Biochemist: What is the target, and where does the binder sit?

Structural biologist: It is glutamine amidotransferase component II of para-aminobenzoate synthase, from Bacilli. The site is mostly strands and loops, with hydrophobic side chains beside acidic ones.

Biochemist: The target sequence is: MLLLIDHHDSFTYNLYQYFLELHADVEVVFSENLSELAHFDYDAIVLSPGPGKPTDYPETLHFLKHFFDKKPILGICLGHQMLATFFGARVVPAPEIVHGKTSTIICQKSLLFHGLNQTFDVVRYHSLAVTSVVPPLVETAVTKDGVLMAMEHMSLPIYSVQFHPEGILSEHGHAILKNFLEVTYGKSVAL

The starting 65-residue minibinder is: MKVLSKEQVVEIFKRFYNQAKRKEGKSFEEFLKDLDKIMEYLKEYSEVSEEILEEAVKEFKKEVQ

Predicted complex (target, then binder):
Amino acid sequence: MLLLIDHHDSFTYNLYQYFLELHADVEVVFSENLSELAHFDYDAIVLSPGPGKPTDYPETLHFLKHFFDKKPILGICLGHQMLATFFGARVVPAPEIVHGKTSTIICQKSLLFHGLNQTFDVVRYHSLAVTSVVPPLVETAVTKDGVLMAMEHMSLPIYSVQFHPEGILSEHGHAILKNFLEVTYGKSVAL
Amino acid sequence: MKVLSKEQVVEIFKRFYNQAKRKEGKSFEEFLKDLDKIMEYLKEYSEVSEEILEEAVKEFKKEVQ
């Protein structure tokens, strides 16, 4: 069972649907309802996209404080920025506001990108960006003009992407989410 | 916590060097001054021996000029 923390994003249903198509069990919980969880018996945590900035969601940041070292985590768009903020990286206005444009990214070796081309096109919807990572975060993808597009924790199974793998214009969206499921469960998920 | 190999540590050093070059225009020599801080973080966030860290520093310097 994945815990999908919903930050009131228009595309959370697409993300949920992609995981269902990969045969994952997913429970969706709004950020403000995290304190109402009676117990934690999830296999992994997924941080949804959403409006605003990381500090607008103190319940998610508080949740991360208690659980960041317990289970695998995937952050998408706002979730990527939340993980950056949590680990002390800076989130600032992006060099350009992007609404539904594709960019080519250049990837480094990562379990999240296993079996994928080093370069591929992804869709972006963001006005904020992480300027650069600090330990324990390392970069895993950038655009040609140097905008950080993905990162991971150097020792914990924590991954994030600034782009939208659940967006129809993103290449390899299902494959990226499948790779996260393989990190979580240790085996390939059949399609 | 993940146990890091020498190869993984060298890769981490390369990623921070590439970022420092891209974001700050640092030379290799300027970046070498930052390695001690990166090694402190590796000890805090992973299981890695001093021997592996020392070997990784040597290999990083050899591979990147």
């Amino acid at each position: 069972m994945l815990l999908l923390i919903d930050h009131h994003d228009s595309f959370t249903y697409n993300l949920y649907q992609y995981f269902l198509e990969l045969h994952a069990d997913v429970e969706v919980v709004f950020s403000e309802n995290l304190s109402e969880l009676a117990h934690f018996d999830y296999d992994a945590i997924v941080l949804s996209p959403g409006p605003g900035k990381p500090t607008d969601y103190p319940e998610t940041l508080h949740f991360l404080k208690h659980f960041f070292d317990k289970k695998p985590i995937l952050g998408i768009c706002l979730g990527h920025q939340m993980l950056a903020t949590f680990f002390g990286a800076r989130v600032v206005p992006a060099p350009e506001i992007v609404h539904g444009k594709t960019s080519t990214i250049i990837c480094q070796k990562s379990l999240l990108f296993h079996g994928l081309n080093q370069t591929f096109d992804v869709v972006r919807y963001h006005s904020l960006a992480v300027t650069s990572v600090v330990p324990p975060l390392v970069e895993t993808a950038v655009t040609k003009d140097g905008v950080l597009m993905a990162m991971e924790h150097m020792s914990l199974p924590i991954y994030s992407v600034q782009f939208h793998p659940e967006g129809i214009l993103s290449e390899h969206g299902h494959a990226i989410l499948k790779n996260f499921l393989e990190v979580t469960y240790g085996k390939s998920v059949a399609l | 916590m993940k146990v890091l190999s020498k190869e993984q540590v060298v890769e981490i050093f390369k990623r921070f060097y590439n970022q420092a070059k891209r974001k700050e225009g640092k030379s290799f020599e300027e970046f070498l001054k930052d390695l001690d801080k990166i090694m402190e973080y590796l000890k805090e966030y992973s299981e890695v021996s001093e021997e592996i860290l020392e070997e990784a520093v040597k290999e990083f310097k050899k591979e990147v000029q």

How do they meet?

Structural biologist: All structures and outcomes here are computed predictions, untested by experiment. Binder helix 1 lies across target Val138, Met154, Glu139 and Glu152, while helix 2 covers Pro135 and Pro136. Each design is compared with the best so far, the reference.

Biochemist: What does Arg22Phe/Ser46Gln do to the binder?

Structural biologist: The modelled interface deteriorates. Arg22, in helix 1, forms a salt bridge with target Glu139, while loop residue Ser46 grazes target Ser155. Phenylalanine cannot pair with an acid, which may explain the decline, but the design cannot be placed reliably, so its contacts are unknown.

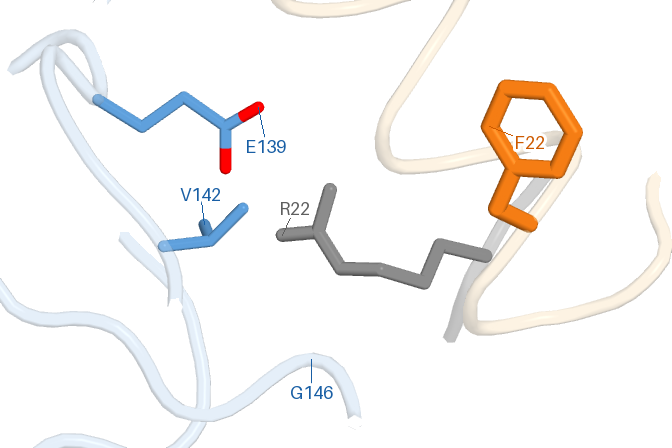
Arg22Phe is overlaid on the reference pose, with the old side chain gray, the new one orange, and target Glu139, Val142 and Gly146 blue. Dashes in these pictures mark polar contacts in a single prediction; the text follows the consensus of the predictions, so the two can differ.

Biochemist: And Ile12Val/Phe16Trp?

Structural biologist: That pair is predicted to diminish binding. Both original helix 1 residues rest on target Val138 and Met154, with Phe16 also reaching Val133, Val134 and Pro135. No dependable pose emerges; perhaps valine leaves a gap, or tryptophan crowds the patch.

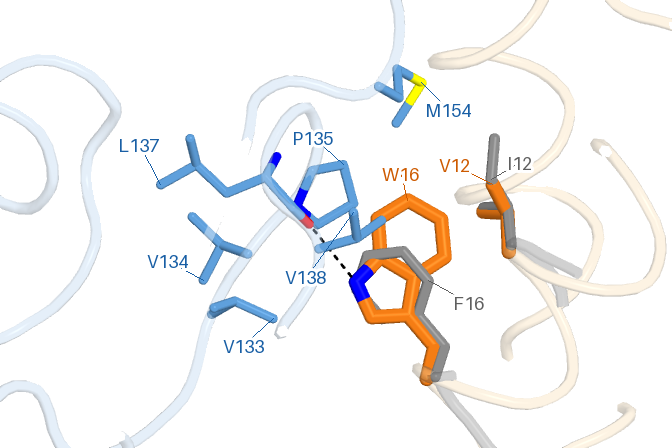
Ile12Val/Phe16Trp is shown with target Val133, Pro135, Val138 and Met154.

Biochemist: What about Leu4Arg/Arg15Val?

Structural biologist: It is expected to be a weaker binder, with uncertain placement. Loop residue Leu4 only brushes target Met154, but Arg15 in helix 1 pairs with target Glu152 and hydrogen-bonds to the backbones of Lys109 and Glu139. Valine's side chain can do neither, a likely cost.

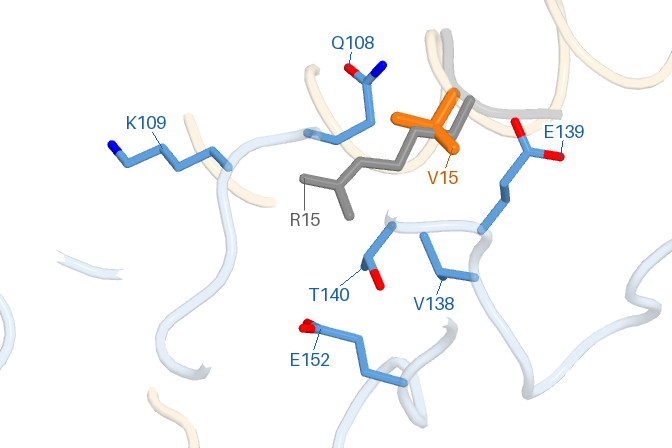
Arg15Val is shown with target Lys109, Glu139 and Glu152.

Biochemist: How does Phe16Tyr/Tyr45Trp fare?

Structural biologist: The modelled interface improves, and this becomes the reference. Tyr16 loses target Val133 and Val134 but keeps Pro135, Val138 and Met154, adding a hydrogen bond to the Leu137 backbone. In helix 2, the larger Trp45 retains target Pro136, His153 and Ser155 while reaching Phe68, Met154 and Leu156. Either mutation could account for the gain.

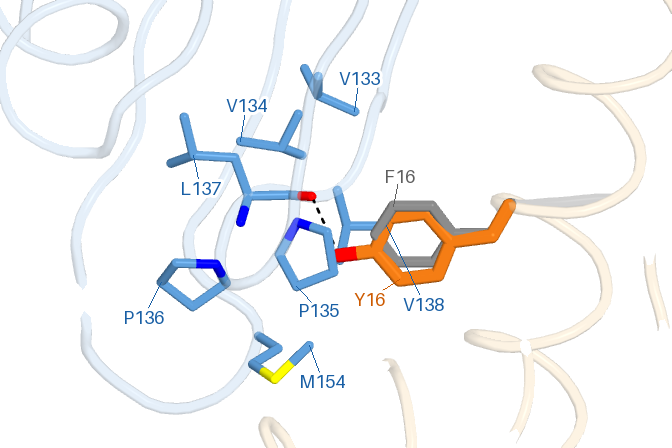
Phe16Tyr is shown with target Pro135, Leu137, Val138 and Met154.

Biochemist: And Arg22Tyr/Trp45Tyr?

Structural biologist: Predicted binding diminishes sharply, leaving no trustworthy pose. The design gives up Arg22's salt bridge to target Glu139 and shrinks the ring lying against Phe68 and Leu156. Either loss might matter.

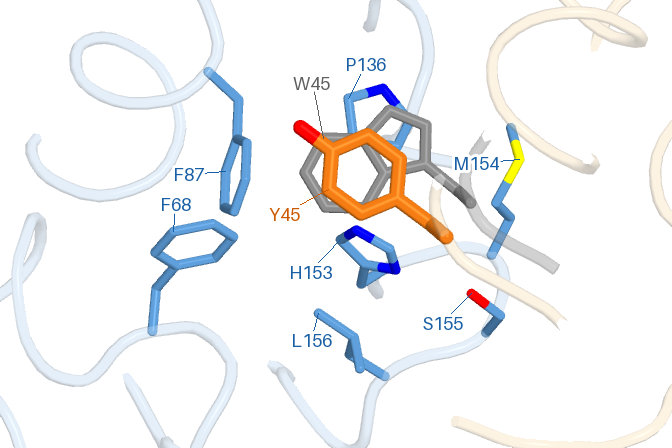
Trp45Tyr is shown with target Phe68, Pro136, His153 and Leu156.

Biochemist: What does Glu11Phe do alone?

Structural biologist: It is predicted to boost binding and is carried forward. Glu11, in helix 1, hardly reaches target Gln108, whereas phenylalanine settles against Lys109 and Leu191, whose aliphatic carbons probably suit its ring. Elsewhere, binder Leu4 replaces Lys2 against target Ser155, and binder Arg15 gains packing against Glu152 but loses its hydrogen bond to Glu139.

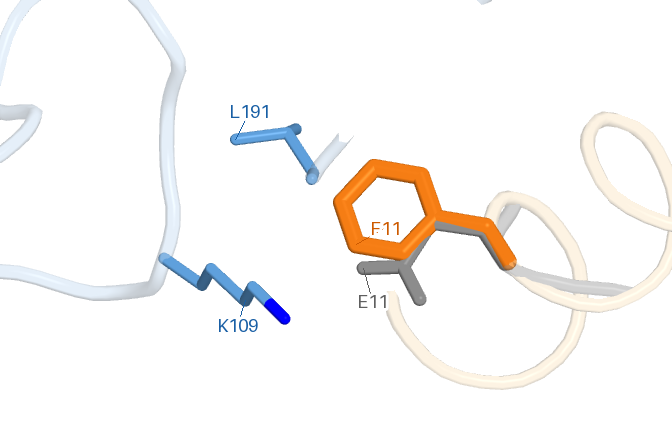
Glu11Phe is shown with target Lys109 and Leu191, the old binder overlaid on the new pose.

Biochemist: What about Tyr16Phe/Tyr41Leu?

Structural biologist: The modelled interface deteriorates greatly, and placement becomes uncertain. Removing the Tyr16 hydroxyl presumably costs the hydrogen bond to target Leu137, while leucine may cover less of target Pro135 and Met154 than Tyr41 does from helix 2.

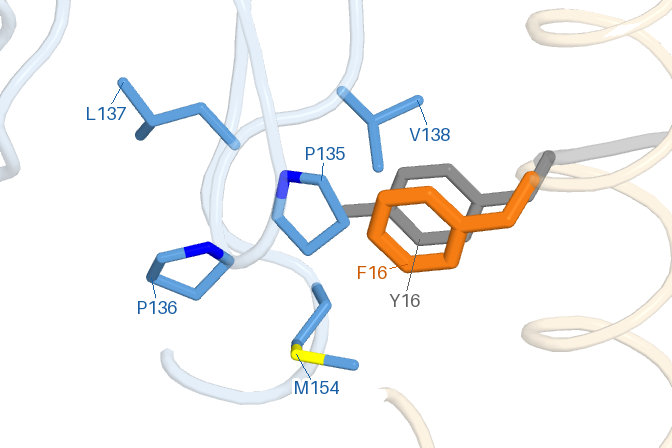
Tyr16Phe is shown with target Pro135, Leu137, Val138 and Met154.

Biochemist: And Ile38Ala/Leu42Met?

Structural biologist: A far weaker binder is expected, without a reliable pose. In helix 2, Leu42 leans on target Met154, which Ile38 only skims. Such modest contacts hardly explain the size of the drop; the binder's own packing may suffer.

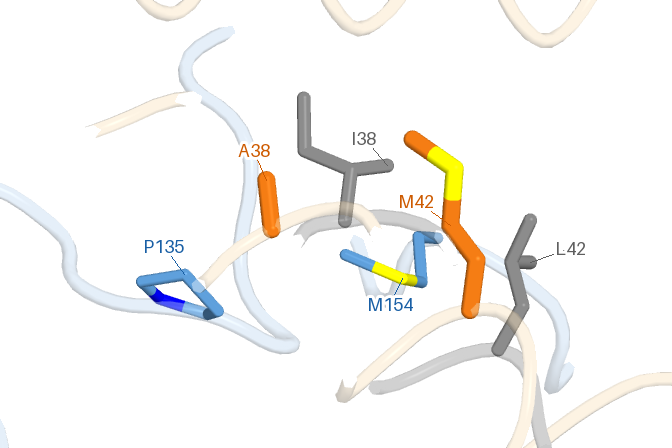
Ile38Ala/Leu42Met is shown with target Pro135 and Met154.

Biochemist: How does Phe11Glu/Tyr41Leu fare?

Structural biologist: It is predicted to diminish binding. Glu11 gives up target Lys109 and Leu191, and Leu41 keeps target Pro135 but loses Met154, so reduced hydrophobic packing is a plausible cause. A pose survives with Leu41 here, hinting that Tyr16Phe contributes to the earlier drop.

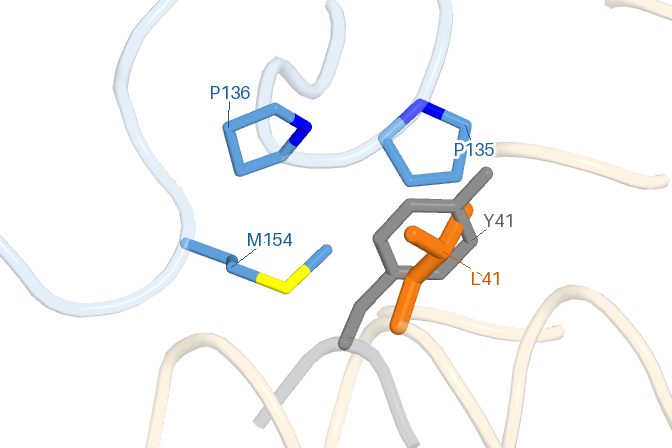
Tyr41Leu is shown with target Pro135, Pro136 and Met154.

Biochemist: What about Arg15His/Lys23Asn?

Structural biologist: The modelled interface deteriorates severely. In the reference, these helix 1 residues form salt bridges, Arg15 with target Glu152 and Lys23 with Glu139. The shorter, largely neutral replacements probably cannot sustain them, though there is no dependable pose to inspect.

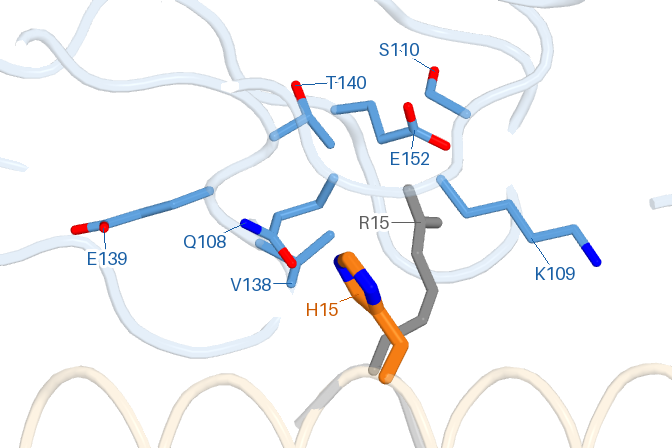
Arg15His is overlaid on the reference pose beside target Lys109, Val138 and Glu152.

Biochemist: And Arg22Ile/Lys23Glu?

Structural biologist: That is expected to be a much weaker binder, with its position unresolved. In the current reference, Arg22 lies against target Gln108 while Lys23 pairs with Glu139. Removing both positive charges and adding an acid plausibly turns attraction into repulsion.

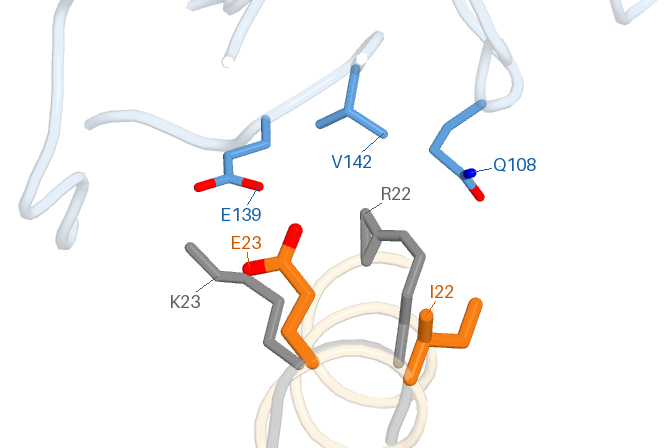
Arg22Ile/Lys23Glu is overlaid on the reference pose beside target Gln108, Glu139 and Val142.

Biochemist: What does Tyr16Asp/Gln19Lys do?

Structural biologist: Predicted binding diminishes greatly, and no clear pose remains. Aspartate would put a charge where Tyr16 covers target Pro135, Val138 and Met154, which is probably costly. Lysine may also forfeit the hydrogen bond from Gln19, in helix 1, to the target's Glu139 backbone.

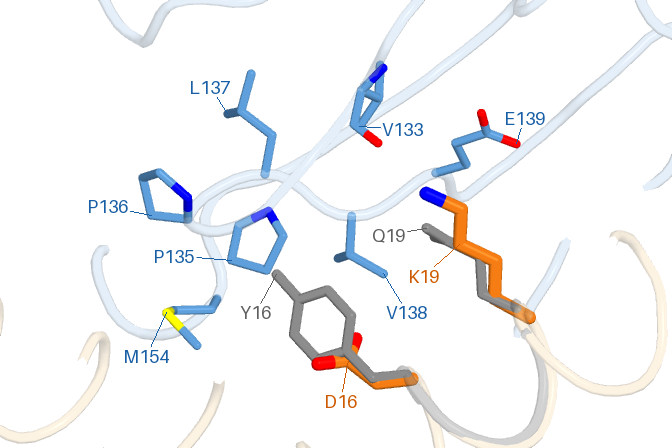
Tyr16Asp/Gln19Lys is overlaid on the reference pose beside target Pro135, Val138, Glu139 and Met154.

Biochemist: And Phe28Leu/Trp45Tyr?

Structural biologist: This is expected to be a stronger binder and becomes the reference. Position 28, in helix 2, has no consistent target contact with either side chain. Tyr45 keeps the tryptophan's packing against target Phe68, Phe87, Pro136 and His153 but loses its backbone hydrogen bond to Ser155. Binder Tyr41 gains target Pro136, while binder Gln19 stops packing against Glu139. These shifts do not clearly explain the gain, but tolerance of Tyr45 here casts suspicion on Arg22Tyr in the earlier pair.

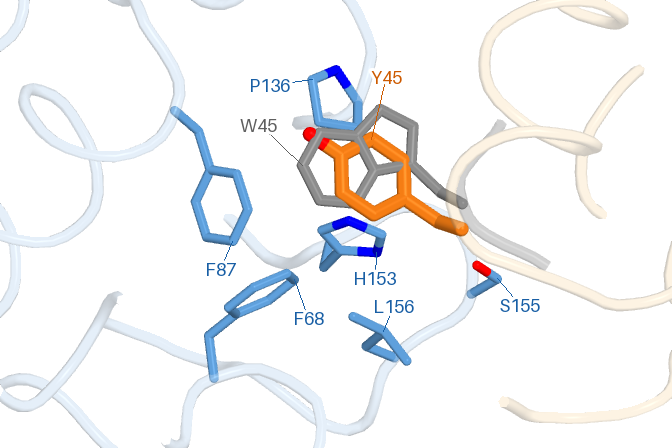
Trp45Tyr is shown with target Phe68, Phe87, Pro136 and His153.

Biochemist: What about Phe11Met/Lys23Tyr?

Structural biologist: The modelled interface deteriorates sharply, with no reliable placement. Tyrosine cannot reproduce Lys23's salt bridge to target Glu139, and flexible methionine may fit target Lys109 and Leu191 less well than Phe11 does.

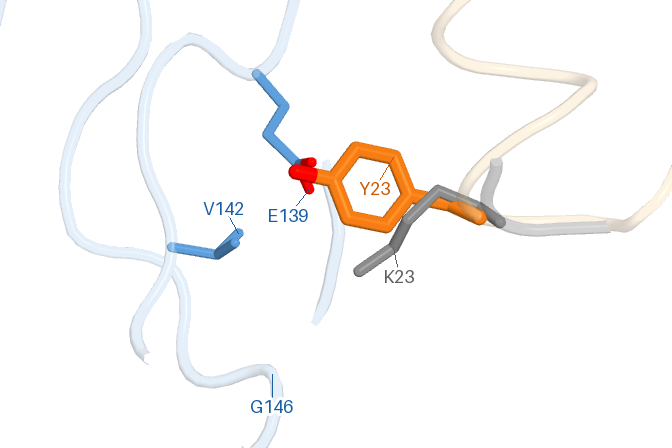
Lys23Tyr is overlaid on the reference pose beside target Glu139, Val142 and Gly146.

Biochemist: And Gln8Glu/Lys23Arg?

Structural biologist: The pair is predicted to boost binding, and both mutations are kept. Position 8, in helix 1, loses a glancing contact with target Leu191. Arg23 preserves the salt bridge to target Glu139, packs against that residue and hydrogen-bonds to the Gly146 backbone, while binder Gln19 regains its Glu139 packing. Arginine's reach and extra hydrogen-bond donors may help, although neither mutation is tested alone.

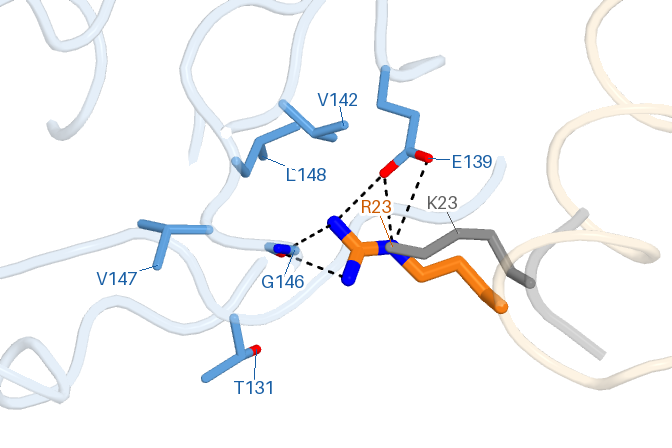
Lys23Arg is shown with target Glu139, Val142 and Gly146.

Biochemist: Which design is best overall?

Structural biologist: That one, which is expected to be a far stronger binder than the start. It carries Gln8Glu/Glu11Phe/Phe16Tyr/Lys23Arg/Phe28Leu, with position 45 back to tyrosine, and its interface is confidently modelled.

Its sequence is: MKVLSKEEVVFIFKRYYNQAKRREGKSLEEFLKDLDKIMEYLKEYSEVSEEILEEAVKEFKKEVQ

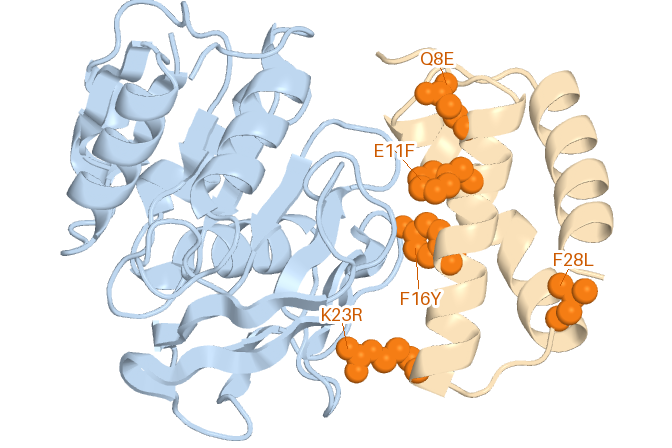
The final complex shows the target in pale blue and the binder in pale orange, with side chains that differ from the start as orange spheres.

Biochemist: So what does this target want from a binder?

Structural biologist: The predictions favor hydrophobic cover over target Pro135, Pro136, Val138 and Met154, supplied by binder Ile12, Tyr16, Tyr41 and Leu42, with Tyr16 also hydrogen-bonding to the target backbone. Aromatic rings flank this center: Phe11 against target Lys109, the only gain traced to a single mutation, and tyrosine or tryptophan at 45 against target Phe68, Phe87 and His153.

They also favor long, positive side chains on helix 1, with Arg15 facing target Glu152 and Arg22 and Arg23 facing Glu139, alongside binder Gln19 for hydrogen bonds to the backbone. They disfavor removing or reversing those charges, putting an acid at 16, or trimming the hydrophobic side chains at the interface, though these warnings all come from paired mutations.